# Mutating a minibinder against an HMG box protein

The surface this binder covers has two main regions, one around a phenylalanine and a tyrosine early in the target's chain, the other around a pair of phenylalanines and a later helix. The target is an HMG box domain-containing protein from Boreoeutheria, and the binder has 66 residues and three helices.

Target sequence: MDKGDPKKPRGKMSSYAFFVQTCREEHKKKHPDASVNFSEFSKKCSERWKTMSAKEKGKFEDMAKADKAHYEREMKTWRQKKKFKDPNAPKRPPLAFFLFCSEYCPKIKGEHPGLSIGDVAKKLGEMWNNTAADDKQPYEKKAAKLKEKYERDIAAY

Starting binder: QSSLFVQIFVAVLTHADENGLSEDELADHVEVEADLAADLEGDEEVIDYVDEMKERAIRLLRYLRQ

Computed backbone of the complex, before any changes:
Amino acid sequence: MDKGDPKKPRGKMSSYAFFVQTCREEHKKKHPDASVNFSEFSKKCSERWKTMSAKEKGKFEDMAKADKAHYEREMKTWRQKKKFKDPNAPKRPPLAFFLFCSEYCPKIKGEHPGLSIGDVAKKLGEMWNNTAADDKQPYEKKAAKLKEKYERDIAAY
Amino acid sequence: QSSLFVQIFVAVLTHADENGLSEDELADHVEVEADLAADLEGDEEVIDYVDEMKERAIRLLRYLRQ
């Protein structure tokens, strides 16, 4: 299906983004043949970042400052091109997991109002991963139906 | 497996919560985690869903901060 809008620039490279990039490069050098799990690697980066001093983080903050002007120039160009975007363009439908989240997030908040945002996200992920294939089927079927409608709406657009 | 979108979702919201990210910062961070996931897992399909993941992560963040 046609993706008629101009491609939005990649997000601004934060200091943390530069840090993650560095972590990945270091890991490739030390363990070039190692298989790496995304969730585990991302968690390790986050844990390292939290223990770093302001001085250690300063290198990455400098990188982010240097990148900011480049990002702002790209965003200015993209916004100017987007100026004539049709606001009635069909909207991309949710994945099955996100339909599940819409149903269960209020229930979790009601039953466990003290959970942090990160803990709610973890619980939604755990619940979905522990949901049997038959019980996922209603969400997957609904997502597929919404995707078919989206594809028809795009084709007619 | 199909849970890569789930893993990215959990990672971005956990990080945003721990670091007090704004909605714009969360959106930028989704791209970071999606790029990392695609690199590590060899699954370029996640890149196609970055905009949806941004929208859904932001909606959840708003809901839970209210």

All structures and outcomes here are computed, and none has been checked by experiment. Every mutation is in the binder, and each variant is compared with the baseline, the best design so far.

## Asp17Glu

Asp17, in the binder's first helix, hydrogen-bonds to the target's Ser116 and Gly118 backbone and rests against Ile117 and Gly118. Does Asp17Glu enhance binding?

Prediction: No, binding is greatly diminished.

Glutamate keeps both hydrogen bonds but shifts its packing to Ser116. The extra carbon probably spoils a close fit at the start of this target helix.

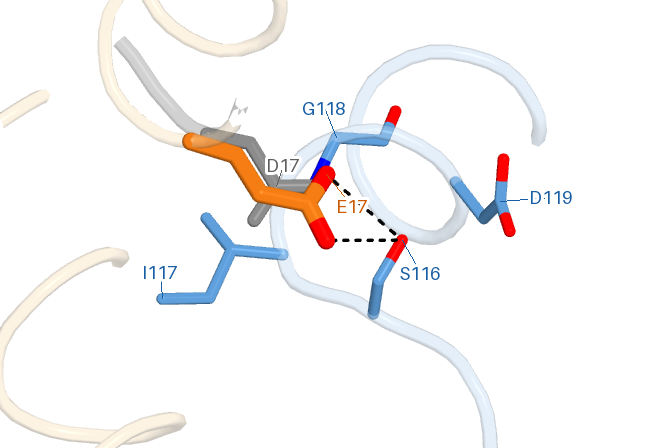
Asp17Glu beside target Ser116, Ile117 and Gly118, with the old side chain gray, the new one orange and target residues blue. Only one of the repeated predictions is pictured each time, with dashes for its possible hydrogen bonds; the description keeps to bonds found in a majority of the models.

## Asp17Leu

Leucine replaces the same hydrogen-bonding aspartate. Is Asp17Leu expected to raise or lower affinity?

Prediction: Expected to lower it sharply.

Leucine touches target Ser116 and Gly118 but loses both hydrogen bonds. Together with the glutamate result, this suggests that both length and polarity matter here.

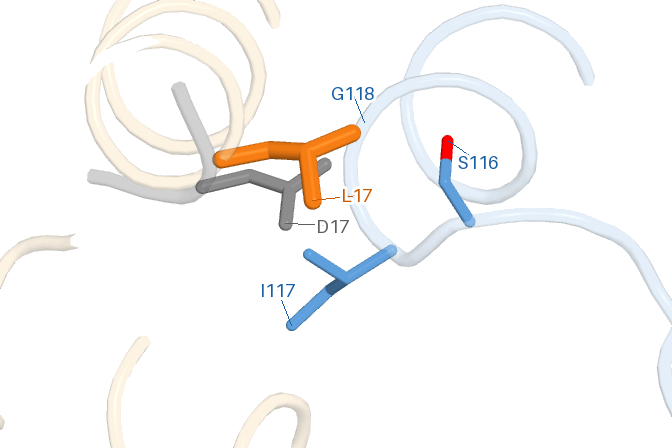
Asp17Leu with target Ser116, Ile117 and Gly118.

## Gln7Met

The binder's Gln7, in helix 1, lies against target Phe38 and hydrogen-bonds to the Ser39 backbone. Is Gln7Met an upgrade?

Prediction: No, more of a sidegrade.

Methionine keeps the Phe38 contact without the hydrogen bond, which therefore seems dispensable. The baseline stands.

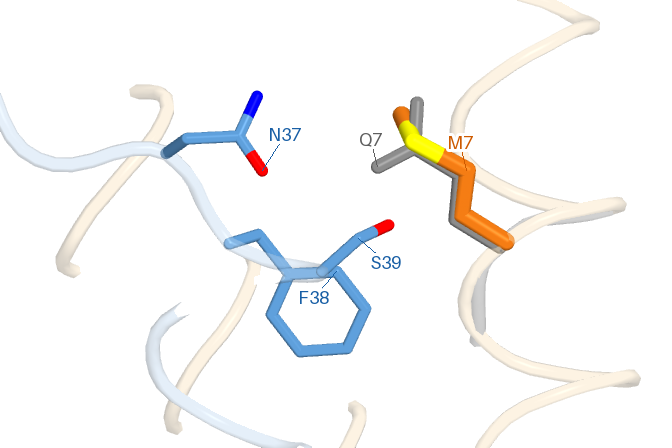
Gln7Met with target Asn37, Phe38 and Ser39.

## Leu40Gly

Leu40, in the binder's second helix, nestles among target Arg24, Val36, Phe38 and Phe41. Is binding enhanced by Leu40Gly?

Prediction: No, it is diminished.

Glycine only grazes Arg24 and Val36. Removing the side chain likely leaves a hydrophobic hollow unfilled and may loosen the helix.

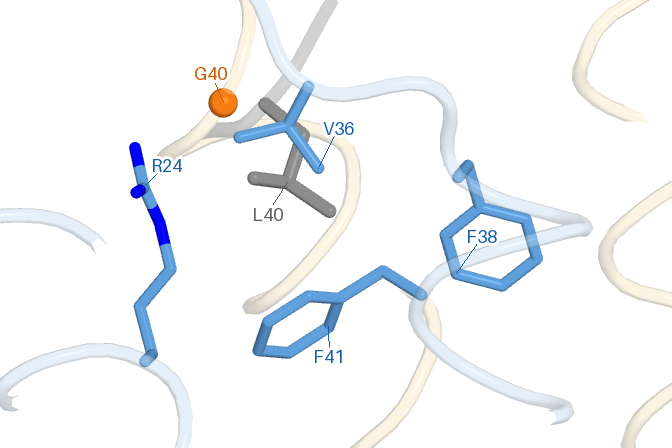
Leu40Gly with target Arg24, Val36, Phe38 and Phe41.

## Phe9Leu

From helix 1, the binder's Phe9 meets target Phe97, Phe98 and Cys101. Should Phe9Leu strengthen or weaken binding?

Prediction: Expected to weaken it greatly.

Leucine reaches both phenylalanines but not Cys101. A broad aromatic ring probably fills this site better.

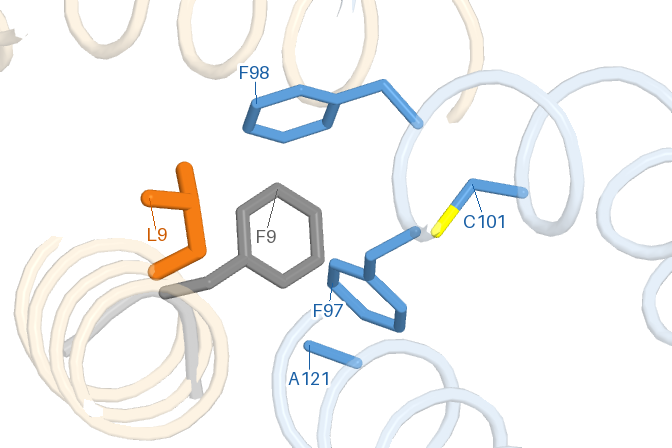
Phe9Leu with target Phe97, Phe98, Cys101 and Ala121.

## Phe5Lys and Leu13Pro

In the binder's first helix, Phe5 touches target Leu95, and Leu13 touches Ala121. Is this pair an upgrade?

Prediction: No, a large downgrade.

The complex cannot be modelled with confidence, so the new contacts are unknown. Proline may disrupt the helix and lysine may suit its greasy neighbor poorly, but their effects cannot be separated.

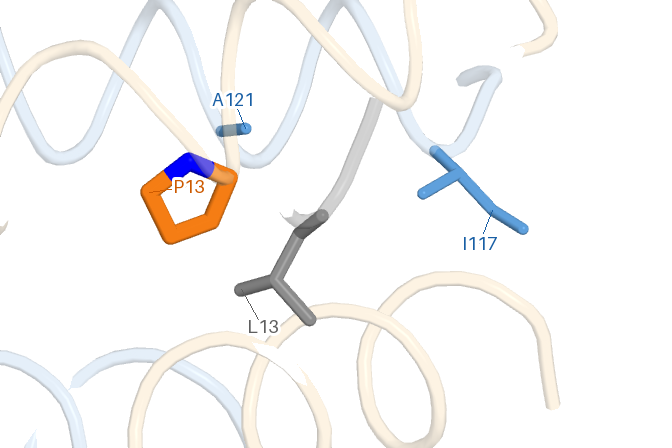
Leu13Pro with target Ile117 and Ala121.

## Asp17Met and Tyr63Glu

This variant replaces Asp17, beside target Ser116 to Gly118, and the third helix's Tyr63, which leans on target Cys105, Pro106 and Lys109. Does the pair enhance binding?

Prediction: No, binding is greatly diminished.

Met17 touches Ser116 and Ile117 without hydrogen bonding. Glu63 keeps a backbone hydrogen bond to Lys109 but loses the ring's packing. Either loss could be responsible.

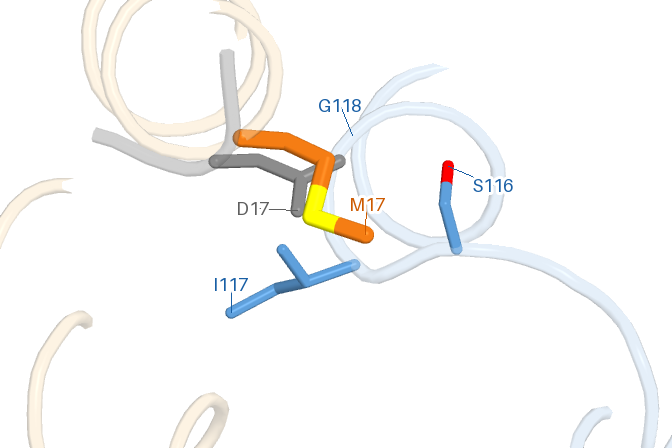
Asp17Met with target Ser116, Ile117 and Gly118.

## Leu36Glu

The binder's Leu36, in helix 2, contacts target Val20, Phe38, Phe41 and Ser42. Is Leu36Glu expected to raise or lower affinity?

Prediction: Expected to do neither.

Glutamate retains the three hydrophobic partners and gains a salt bridge to target Arg24, perhaps offsetting the cost of placing a charge among them. Leucine stays.

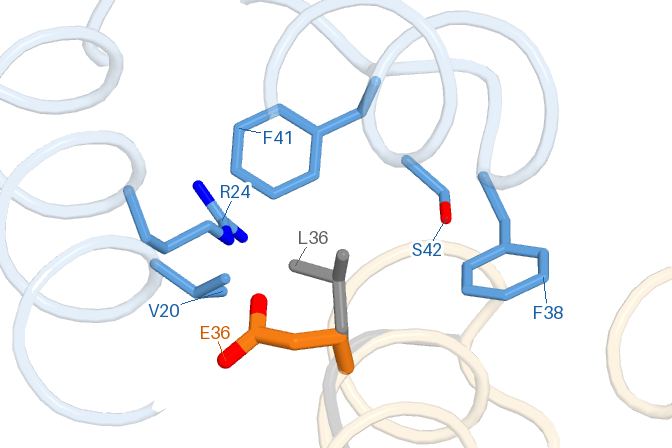
Leu36Glu with target Val20, Arg24, Phe38, Phe41 and Ser42.

## His15Val

His15, in the binder's first helix, sits against target Tyr16. Is His15Val an upgrade?

Prediction: No, a downgrade.

Valine still touches Tyr16, so the local contacts offer little explanation. Its branched shape may suit the helix less well.

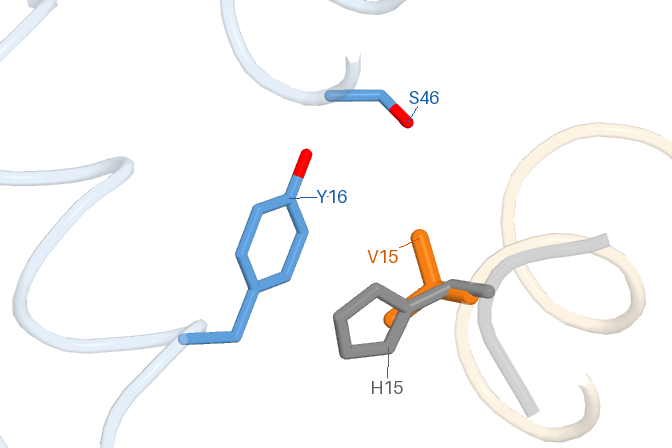
His15Val with target Tyr16 and Ser46.

## Leu4Gln and Leu13Thr

Two leucines in the binder's first helix turn polar: Leu4, against target Phe38, and Leu13, against Ala121. Is binding enhanced?

Prediction: No, it is diminished.

Gln4 hardly reaches Phe38, while Thr13 keeps its Ala121 contact. Reduced hydrophobic burial is a plausible cause, though neither mutation is tested alone.

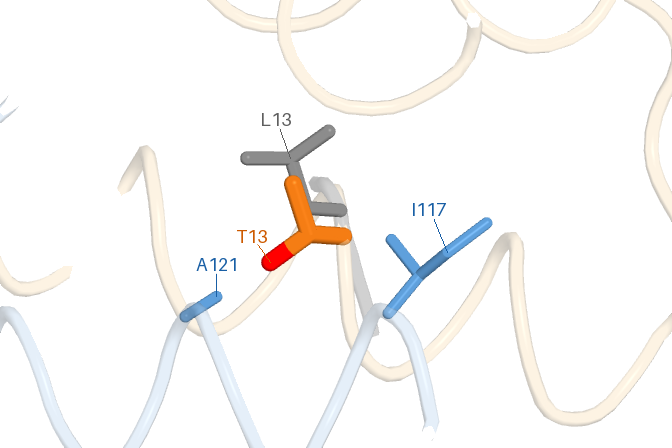
Leu13Thr with target Ile117 and Ala121.

## Gln7Arg and Asn19Phe

In helix 1, the binder's Gln7 contacts target Phe38 and Ser39, while Asn19 just brushes Trp49. Should this pair strengthen or weaken binding?

Prediction: Expected to strengthen it.

Arg7 keeps the Phe38 contact but drops the Ser39 hydrogen bond. Phe19 settles among target Tyr16, Ser46, Trp49 and Lys50. Filling that partly aromatic pocket is an appealing explanation, but neither mutation is isolated. Both enter the baseline.

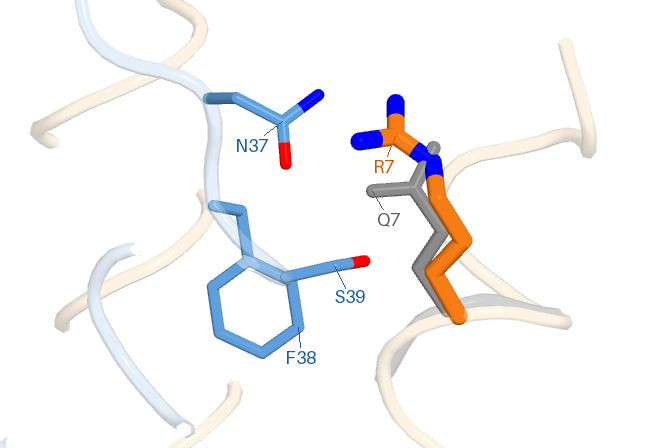
Gln7Arg with target Asn37, Phe38 and Ser39.

## Lys54Arg

The binder's Lys54, in helix 3, makes only glancing contact with target Gly11. Is Lys54Arg an upgrade?

Prediction: No, a downgrade.

Arginine brings its positive charge close to target Lys8. Repulsion may contribute, although lysine has a similar encounter in the starting design.

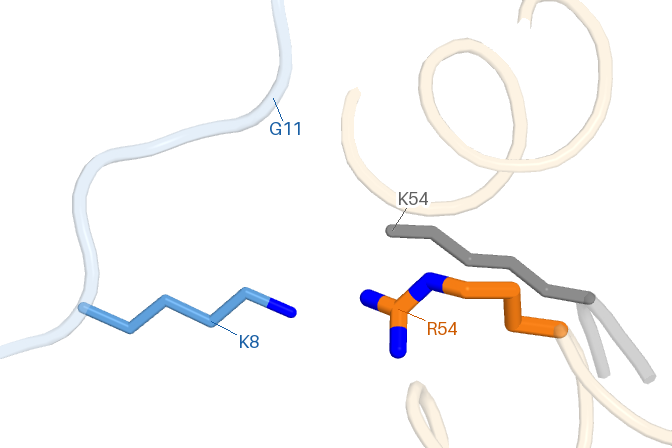
Lys54Arg with target Lys8 and Gly11.

## Arg56Asp

Also in helix 3, the binder's Arg56 lies along target Pro94 and Phe98. Does Arg56Asp enhance binding?

Prediction: Yes, binding is enhanced.

Aspartate keeps both contacts and adds a hydrogen bond to the target's Leu95 backbone. A short acid probably suits this loop, which also carries positive charges. The mutation joins the baseline.

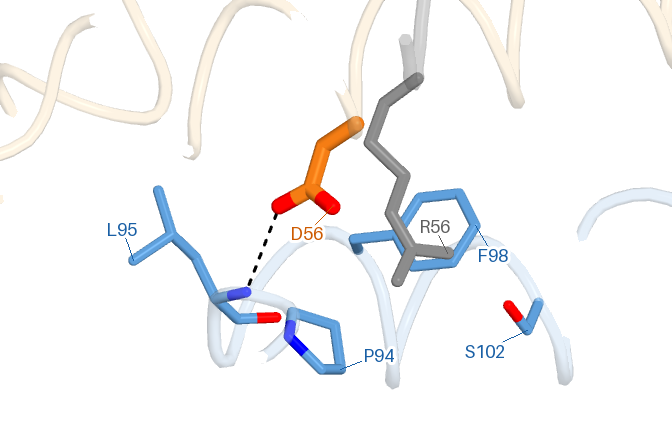
Arg56Asp with target Pro94, Leu95, Phe98 and Ser102.

## Glu41Leu

The binder's Glu41, in helix 2, touches target Phe38 and hydrogen-bonds to its backbone. Is Glu41Leu expected to raise or lower affinity?

Prediction: Expected to lower it.

Leucine cannot make that bond and only skims Val36 and Phe38. It apparently gives up a polar anchor for little packing in return.

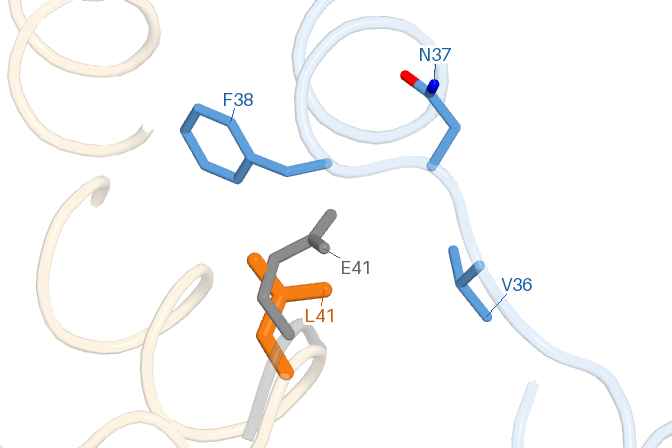
Glu41Leu with target Val36, Asn37 and Phe38.

## Glu33Asp

Earlier in that helix, the binder's Glu33 contacts target Phe38 and hydrogen-bonds to Ser42. Is Glu33Asp an upgrade?

Prediction: No, a downgrade.

Aspartate keeps Phe38 but loses the bond to Ser42, probably because it is one carbon shorter.

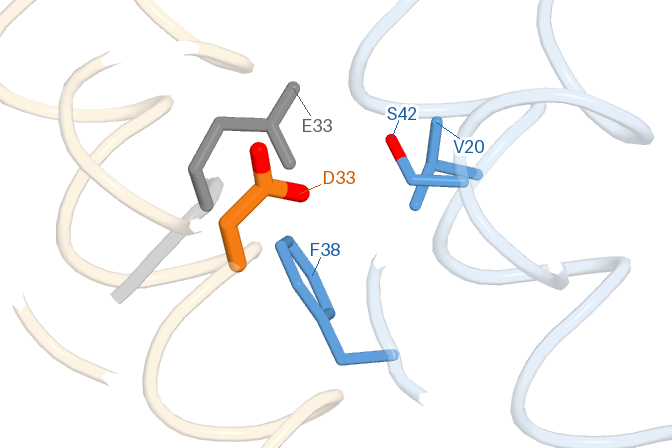
Glu33Asp with target Val20, Phe38 and Ser42.

## Asp28Ser

Asp28, in the binder's second helix, rests on target Gly11 and Lys12 and hydrogen-bonds to the Lys12 backbone. Is binding enhanced by Asp28Ser?

Prediction: Yes, it is enhanced.

Serine preserves the hydrogen bond and touches Gly11 and Met13, while the binder's Asp24 gains a backbone hydrogen bond with Lys12. The smaller side chain may let this loop draw closer. The mutation is kept.

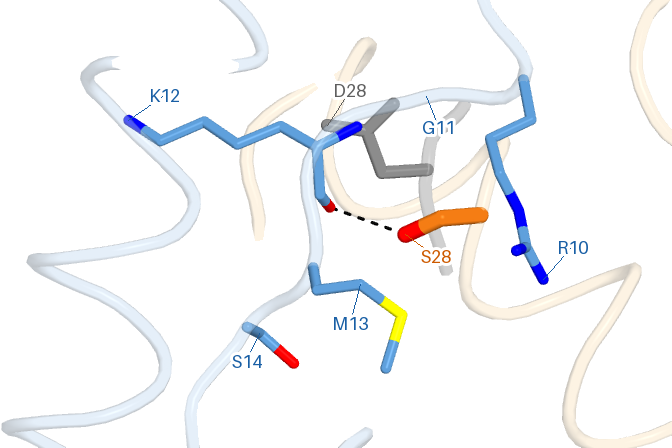
Asp28Ser with the target loop from Arg10 to Ser14.

## What the target wants

The best design combines Gln7Arg, Asn19Phe, Arg56Asp and Asp28Ser. Its interface is modelled with confidence, and it is predicted to bind far better than the starting design.

Final binder: QSSLFVRIFVAVLTHADEFGLSEDELASHVEVEADLAADLEGDEEVIDYVDEMKEDAIRLLRYLRQ

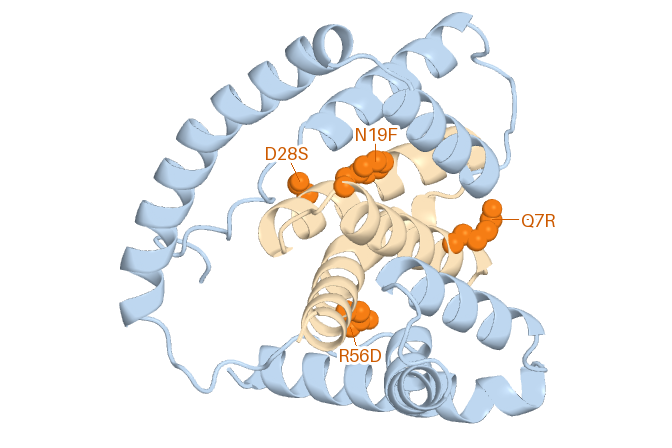
The final complex, with the target pale blue, the binder pale orange and the changed side chains as orange spheres.

The predictions favor hydrophobic bulk at two binder positions: an aromatic ring at 9, against target Phe97, and leucine at 40, beside Phe38 and Phe41. Phenylalanine at 19, near target Tyr16 and Trp49, also looks useful, though its evidence comes from a paired change. Positions 7 and 36 are more forgiving.

Where the binder meets target backbone, the predictions favor polar side chains of the right length: aspartate at 17 for Gly118, serine at 28 for Lys12, glutamate at 41 for Phe38 and aspartate at 56 for Leu95. They also prefer glutamate to aspartate at 33, histidine to valine at 15 and lysine to arginine at 54.

They argue against lengthening Asp17, replacing Asp17 or Glu41 with a hydrophobic residue, and shrinking Phe9 or Leu40. More tentatively, they discourage proline or added polarity on the first helix's hydrophobic face.